# Designing a nanobody against a mycobacterial HypC/HybG/HupF chaperone

An exposed protein surface that mixes charged and hydrophobic groups poses a chemical problem: a binder must cover the greasy parts without stranding the charges away from water. This site, on a HypC/HybG/HupF family hydrogenase formation chaperone from Mycobacterium sp., presented such a mixture, mostly on β-strands. Structures and binding changes alike were computed, not measured in the lab.

Target sequence: MCLGIPGQVVRMLDGYNDQVALVDVVGEHRKVNVGMLPEETFAPGDWVIIHMGFVVEKTDKAGAEEAMAGLKLMGSGGGEPEGIN

Starting nanobody: QVQLVETGGGLVQAGGSLRLSCAASGRTSSIKRMAWFRQAPGTEREFVALINDEGDTKYADSVKGRFVISRDNDKNMAYLQMNSLKSEDTAIYYCGAAVTESGYLSSDEEAYAYWGQGTQVTVSS

Co-folded model of the target and the binder:
């Protein structure tokens, strides 16, 4: 089981040899390393699971929703964001 | 997977009007926001206006009250009505599209994954 935060790829960032994506994580943009999945390609709109600043899994919207639901169930009151524009 | 094509640019006298159009094709159901940016020679690309898939809009201060952005989701079109044009509005206007589902009103250029080729608007005084 992967403990990770779901996000959605905004785009690949220039100047990082395709190793870094800009990812939307509940309305905030983060730079995330994709180098742990060298066989994968990443495009705008792709759903990913992030752990410790790395993409560890490529998924879909349903998988991202499941991951978010799992984080809520595992948290003791965790700091997951509410109210995203 | 999304292609954007701008049309409607041209030469216009100060005080005049133009309407720019941006046609989207490809995976258009993924588009959550469409925006217009512009770039004059020797400057960085600057935000002009955006509209999200809920119809919310945001404008740069320099164009408020003069420009109106609108969107036709059925036709996958975004429009920029530009009124009371000034010489400082002269620029190449670019249409951009963002595909992330988060719904905030981002005017940052980096939030837009897809871009058109641009259309020249020249305002003569």
């Amino acid at each position: 089981m992967c403990l990770g935060i779901p996000g959605q790829v905004v785009r690949m960032l220039d100047g990082y040899n395709d190793q870094v994506a800009l990812v939307d994580v509940v309305g905030e943009h983060r730079k995330v390393n994709v180098g742990m999945l060298p066989e994968e390609t990443f495009a705008p709109g792709d759903w990913v699971i992030i752990h410790m600043g790395f993409v560890v899994e490529k998924t879909d919207k349903a998988g991202a929703e499941e991951a978010m639901a799992g984080l809520k169930l595992m948290g003791s009151g965790g700091g997951e964001p509410e109210g995203i524009n | 997977q999304v292609q954007l094509v701008e049309t409607g640019g041209g030469l216009v006298q100060a005080g005049g009007s133009l309407r720019l159009s941006c046609a989207a094709s490809g995976r258009t159901s993924s588009i959550k926001r469409m925006a217009w940016f512009r770039q004059a020679p020797g400057t960085e690309r600057e935000f002009v206006a955006l509209i999200n898939d809920e119809g919310d809009t945001k404008y740069a201060d320099s164009v408020k009250g003069r420009f109106v952005i609108s969107r036709d989701n059925d036709k996958n079109m975004a429009y920029l009505q530009m009124n009371s044009l000034k010489s400082e509005d002269t620029a190449i206007y670019y249409c951009g599209a963002a595909v992330t589902e988060s719904g905030y009103l981002s005017s940052d250029e980096e939030a837009y994954a897809y871009w058109g080729q641009g259309t020249q608007v020249t305002v003569s005084s």

Residues are numbered sequentially along each chain, not by an antibody scheme.

The starting nanobody met the target through CDR3. Binder T100 and S102 hydrogen-bonded to target D24, binder E101 formed a salt bridge with target K61, and the backbones of binder E101 and E110 hydrogen-bonded to target Q8 and R11, respectively. Binder V99, A113 and Y114 gathered around target P44. Every substitution below lay in CDR3, and each variant was compared with its parent, the best design up to that point.

## 1. T100→E

Taken alone, the T100→E variant was predicted to bind less tightly than the parent, and was dropped. Threonine had rested against target Q8, V10 and D24, hydrogen-bonding to the last. With glutamate, no reliable pose emerged. Repulsion between the new carboxylate and target D24 was a plausible cause.

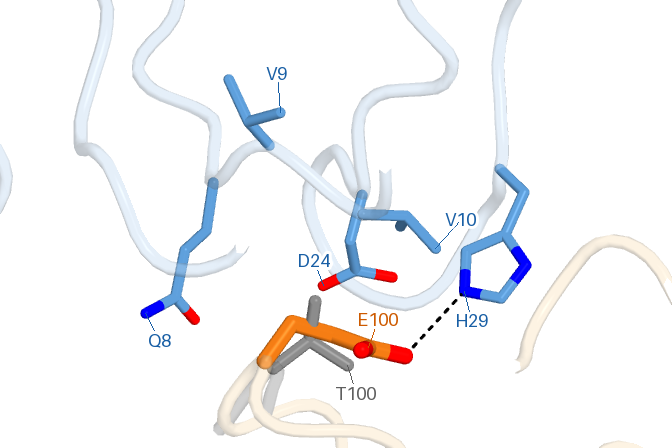
T100→E beside target Q8, V9, V10, D24 and H29, with the old side chain in gray, the new one in orange and target residues in blue. The close-ups each come from a single predicted structure, whose polar contacts are dashed; only those that persist from model to model count as bonds in the text.

## 2. G103→S/L105→Y

Once G103→S/L105→Y was in the sequence, predicted affinity was higher, and this variant became the parent. Position 103 made no lasting target contact before or after, whereas tyrosine reached target E28 and H29, which leucine had not engaged. Binder E110 also gained packing against target H29, while binder T100 lost its contact with target D24. The contacts pointed to the tyrosine, but this variant could not separate the two substitutions.

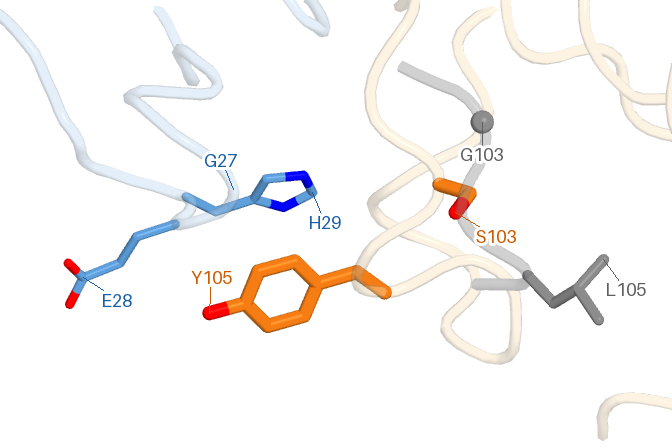
G103→S/L105→Y near target G27, E28 and H29, with the old binder superimposed on the new pose.

## 3. A113→L

A113→L left computed affinity greatly diminished versus the parent, so alanine stayed. Its methyl group had sat against P44 in a target loop, and the leucine variant could not be placed with confidence. The space beside the proline was probably too tight for a larger side chain.

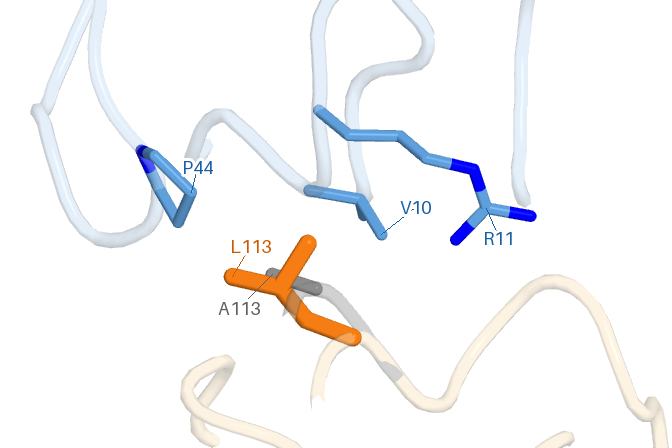
A113→L with target V10, R11 and P44.

## 4. Y105→F

Predicted binding with Y105→F worsened, and tyrosine was kept. Tyrosine had lain against target E28 and H29, but phenylalanine held no consistent contact. Since the two differ only by a hydroxyl, that polar tip probably helped seat the ring on this polar stretch of strand.

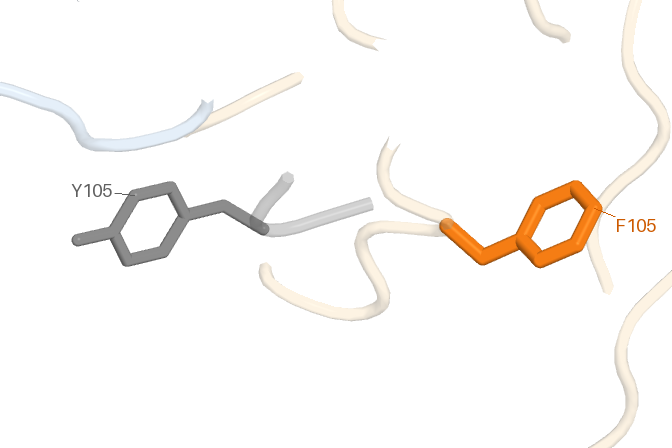
Y105→F, with the old binder superimposed on the new pose.

## 5. T100→I

On its own, T100→I was expected to bind less tightly than the parent, and was set aside. Isoleucine touched target Q8 and V10 just as threonine had, so the contacts did not explain the loss. A wholly nonpolar side chain may have been a poor neighbor for the target glutamine.

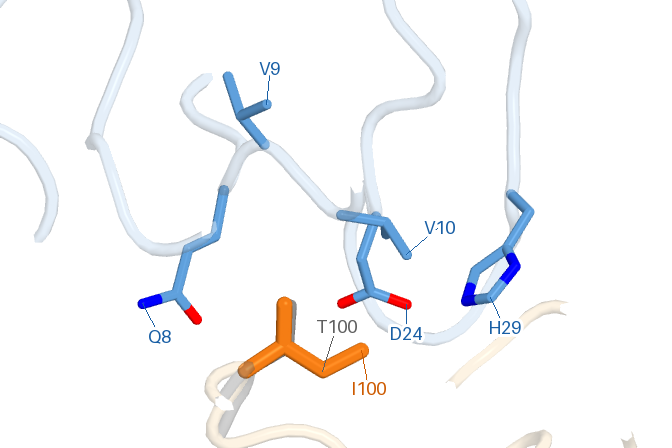
T100→I among target Q8, V9, V10, D24 and H29.

## 6. E110→F

With E110→F in place, modelled affinity was much lower, and the parent stood. Glutamate had packed against target L22 and H29, with a hydrogen bond to that histidine and a backbone hydrogen bond to target R11. Phenylalanine only grazed target V10, R11 and L22. The ring apparently offered little to replace those polar bonds.

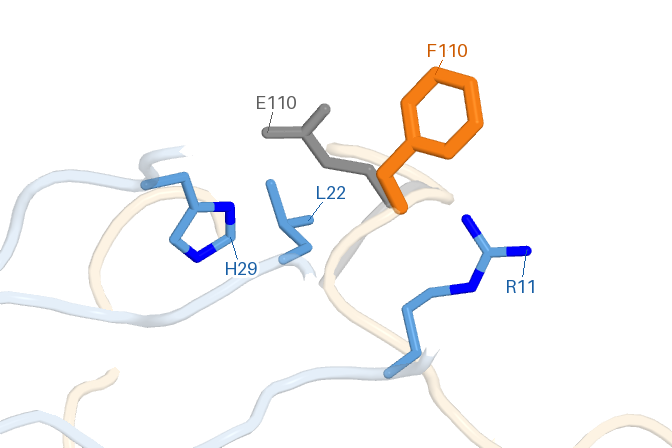
E110→F beside target R11, L22 and H29.

## 7. Y112→F/Y114→N

Y112→F/Y114→N left predicted affinity sharply diminished, and neither substitution was kept. Binder Y112 had only brushed target R11, while binder Y114 had leaned on target P44. The variant gave no dependable pose. Aromatic rings pack well on proline, which made position 114 the likelier cause, though neither change was tested alone.

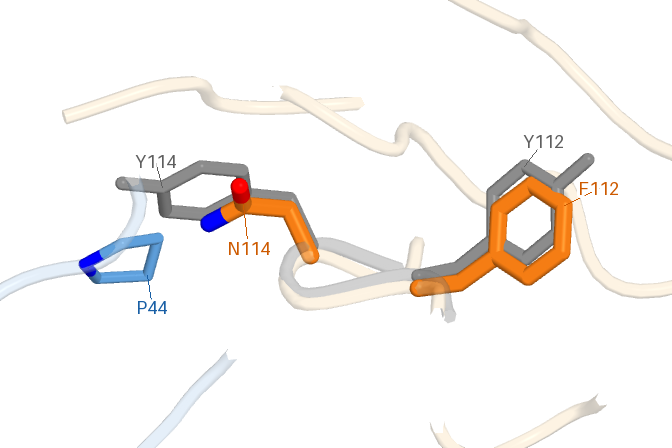
Y112→F/Y114→N with target P44.

## 8. S102→L

Computed binding with S102→L worsened greatly, so serine remained. It had hydrogen-bonded to target D24, and with leucine the binder's placement became uncertain. Leucine cannot supply that side-chain bond and probably pushed hydrocarbon against a carboxylate that needed water or a donor.

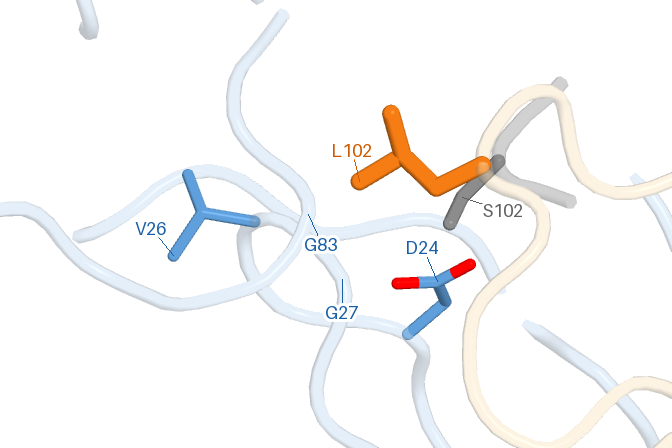
S102→L near target D24, V26, G27 and G83.

## 9. A113→V

Taken alone, the A113→V variant was predicted to bind far less tightly than the parent, and was discarded. Valine still touched target P44, but contacts shifted elsewhere. Binder S102 lost its hydrogen bond to target D24, binder T100 regained its own, and binder Y105 reached target G27. Together with the leucine result, this suggested that even modest bulk at 113 disturbed the seating of the loop.

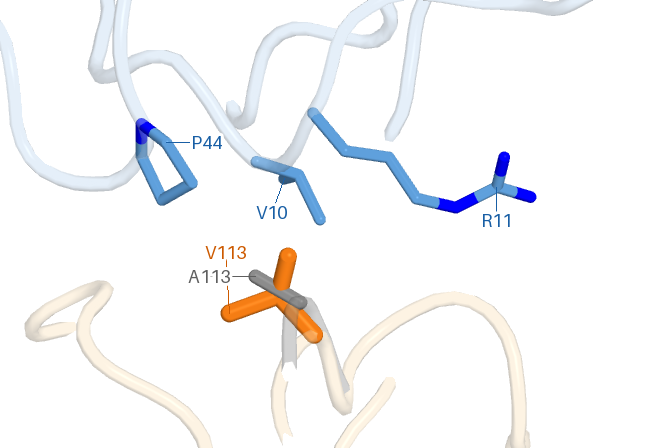
A113→V with target V10, R11 and P44.

## 10. T100→Q

Once T100→Q was in the sequence, computed affinity was higher, and the substitution was carried forward. Glutamine kept the same partners, target Q8 and V10, so the contacts left the gain unexplained. A neutral amide may have suited this mixed patch, offering the polarity that isoleucine lacked without the charge of glutamate.

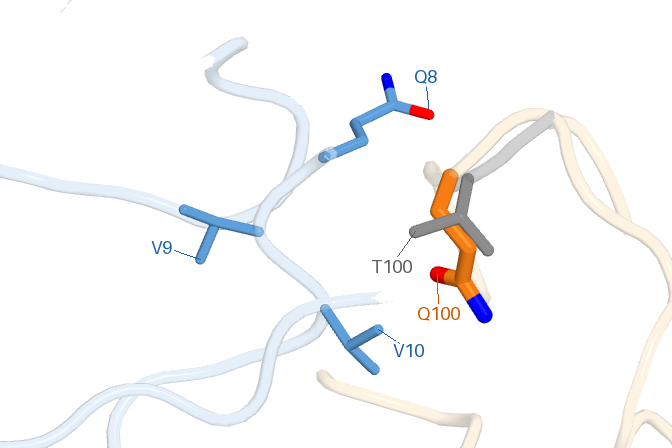
T100→Q beside target Q8, V9 and V10.

## 11. Y104→A

Y104→A left predicted affinity improved, and this variant became the parent. Alanine rested on target G27 as tyrosine had, so the ring was unnecessary for that contact. No new interaction accounted for the gain, although a small side chain may have fitted more easily against the target loop.

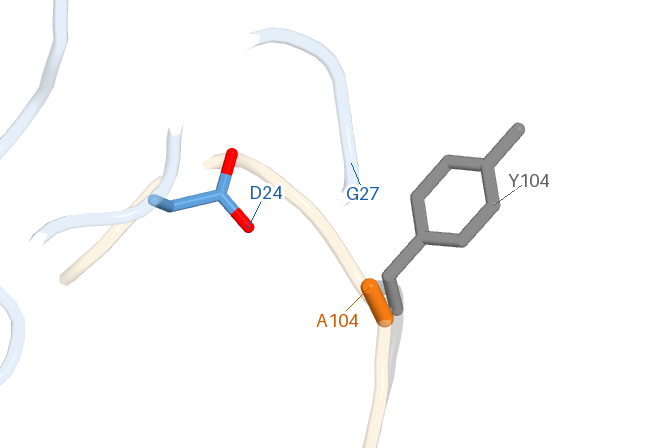
Y104→A near target D24 and G27.

## 12. Y105→L/A111→N

Modelled binding with Y105→L/A111→N worsened greatly, and the pair was dropped. Binder A111 had only skimmed target V10 and H29, whereas asparagine packed against the histidine and hydrogen-bonded to it. However, leucine gave up tyrosine's contacts with target E28 and H29, and binder A104 lost touch with target G27. The new hydrogen bond evidently did not offset those losses.

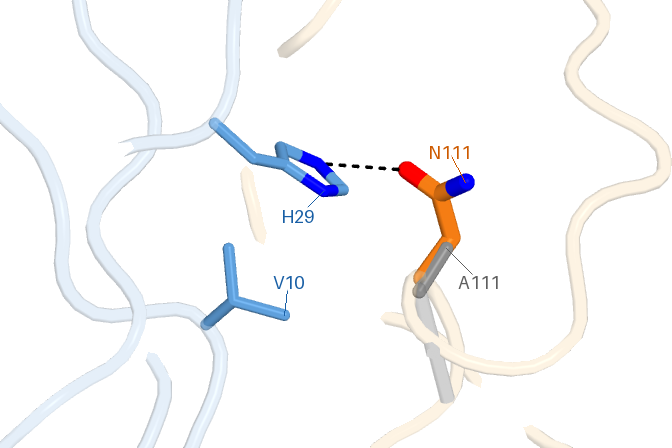
A111→N with target V10 and H29.

## 13. E110→L

By itself, E110→L was expected to bind less tightly than the parent, so glutamate stayed. Leucine made only glancing contact with target V10, R11 and L22, losing the hydrogen bonds to target R11 and H29. Binder Y112 picked up a backbone hydrogen bond to target R11, perhaps in partial compensation. As with phenylalanine, hydrophobicity seemed a poor trade for glutamate's polar contacts.

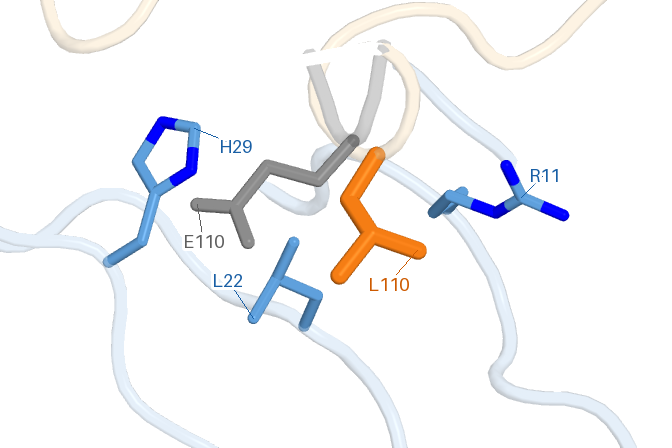
E110→L beside target R11, L22 and H29.

## 14. Y105→V

With Y105→V in the sequence, predicted affinity was lower, and the parent was kept. Valine still met target H29 but not E28, and binder E110 no longer packed against that histidine. The short, nonpolar side chain probably covered too little of this patch.

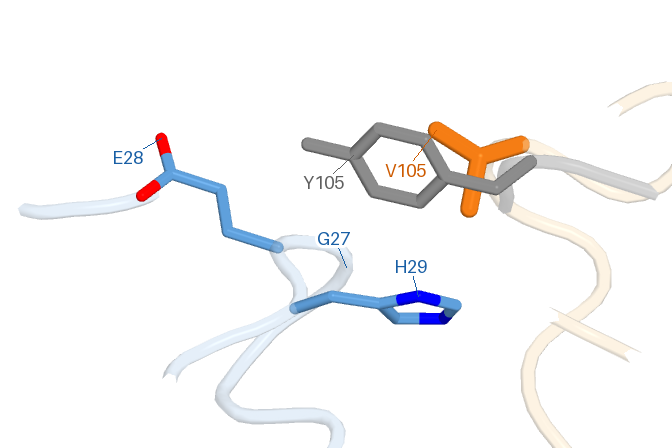
Y105→V near target G27, E28 and H29.

## 15. Y105→L

Y105→L left computed affinity greatly diminished, and was not adopted. Leucine lost the contacts with target E28 and H29, and binder E110 lost both its packing and its hydrogen bond to that histidine. This substitution was thus enough to cause a large predicted loss without A111→N. It also suggested that binder Y105 helped hold E110 against the target.

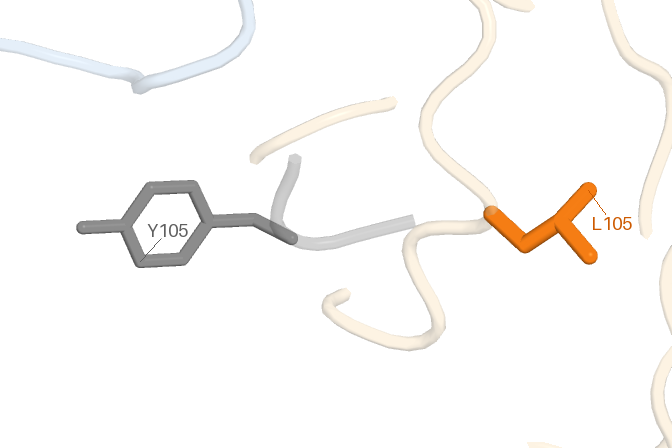
Y105→L, with the old binder superimposed on the new pose.

## 16. Y105→K

Predicted binding with Y105→K held at about the parent's level, and tyrosine was retained. Lysine lay against target H29 but lost the contact with target E28, forming no salt bridge despite their opposite charges. Its long hydrocarbon stem and polar end may have stood in for tyrosine's ring and hydroxyl.

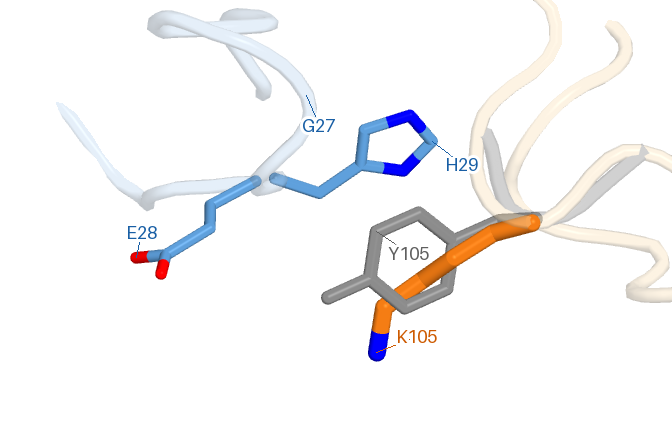
Y105→K near target G27, E28 and H29.

## The final design

The best design carried T100→Q/G103→S/Y104→A/L105→Y. It was predicted to bind far better than the starting nanobody, with a confidently modelled interface.

Final sequence: QVQLVETGGGLVQAGGSLRLSCAASGRTSSIKRMAWFRQAPGTEREFVALINDEGDTKYADSVKGRFVISRDNDKNMAYLQMNSLKSEDTAIYYCGAAVQESSAYSSDEEAYAYWGQGTQVTVSS

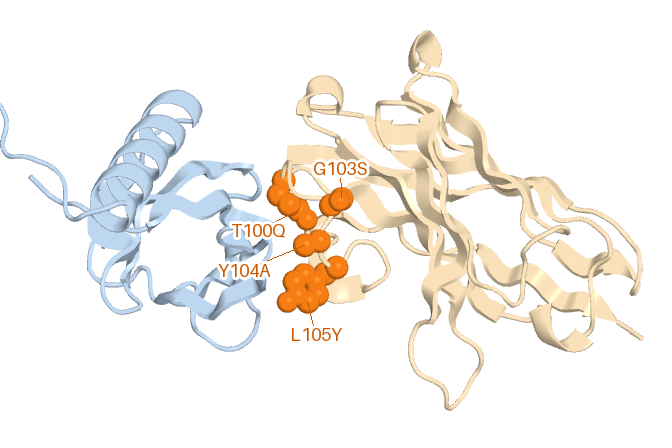
The whole final complex, with the target in pale blue, the binder in pale orange and side chains that differ from the start as orange spheres.

## What this target wants from a binder

The predictions favored a CDR3 anchored by polar residues: serine at 102 to hydrogen-bond with target D24, and glutamate at 110 to engage target R11, L22 and H29. Binder E101 contacted target Q8, W47 and K61 but was never varied. Position 105 did best with a long, polar-tipped side chain against target H29, either tyrosine or lysine. Neutral glutamine was favored at 100, over target Q8 and V10, and alanine at 104, against target G27. Around target P44, the favored arrangement kept a small alanine at 113 alongside binder V99 and Y114, neither of which was tested alone.

The predictions argued against purely hydrophobic replacements at 100, 102, 105 and 110, a negative charge at 100, extra bulk at 113, and replacing the tyrosines at 112 and 114 together.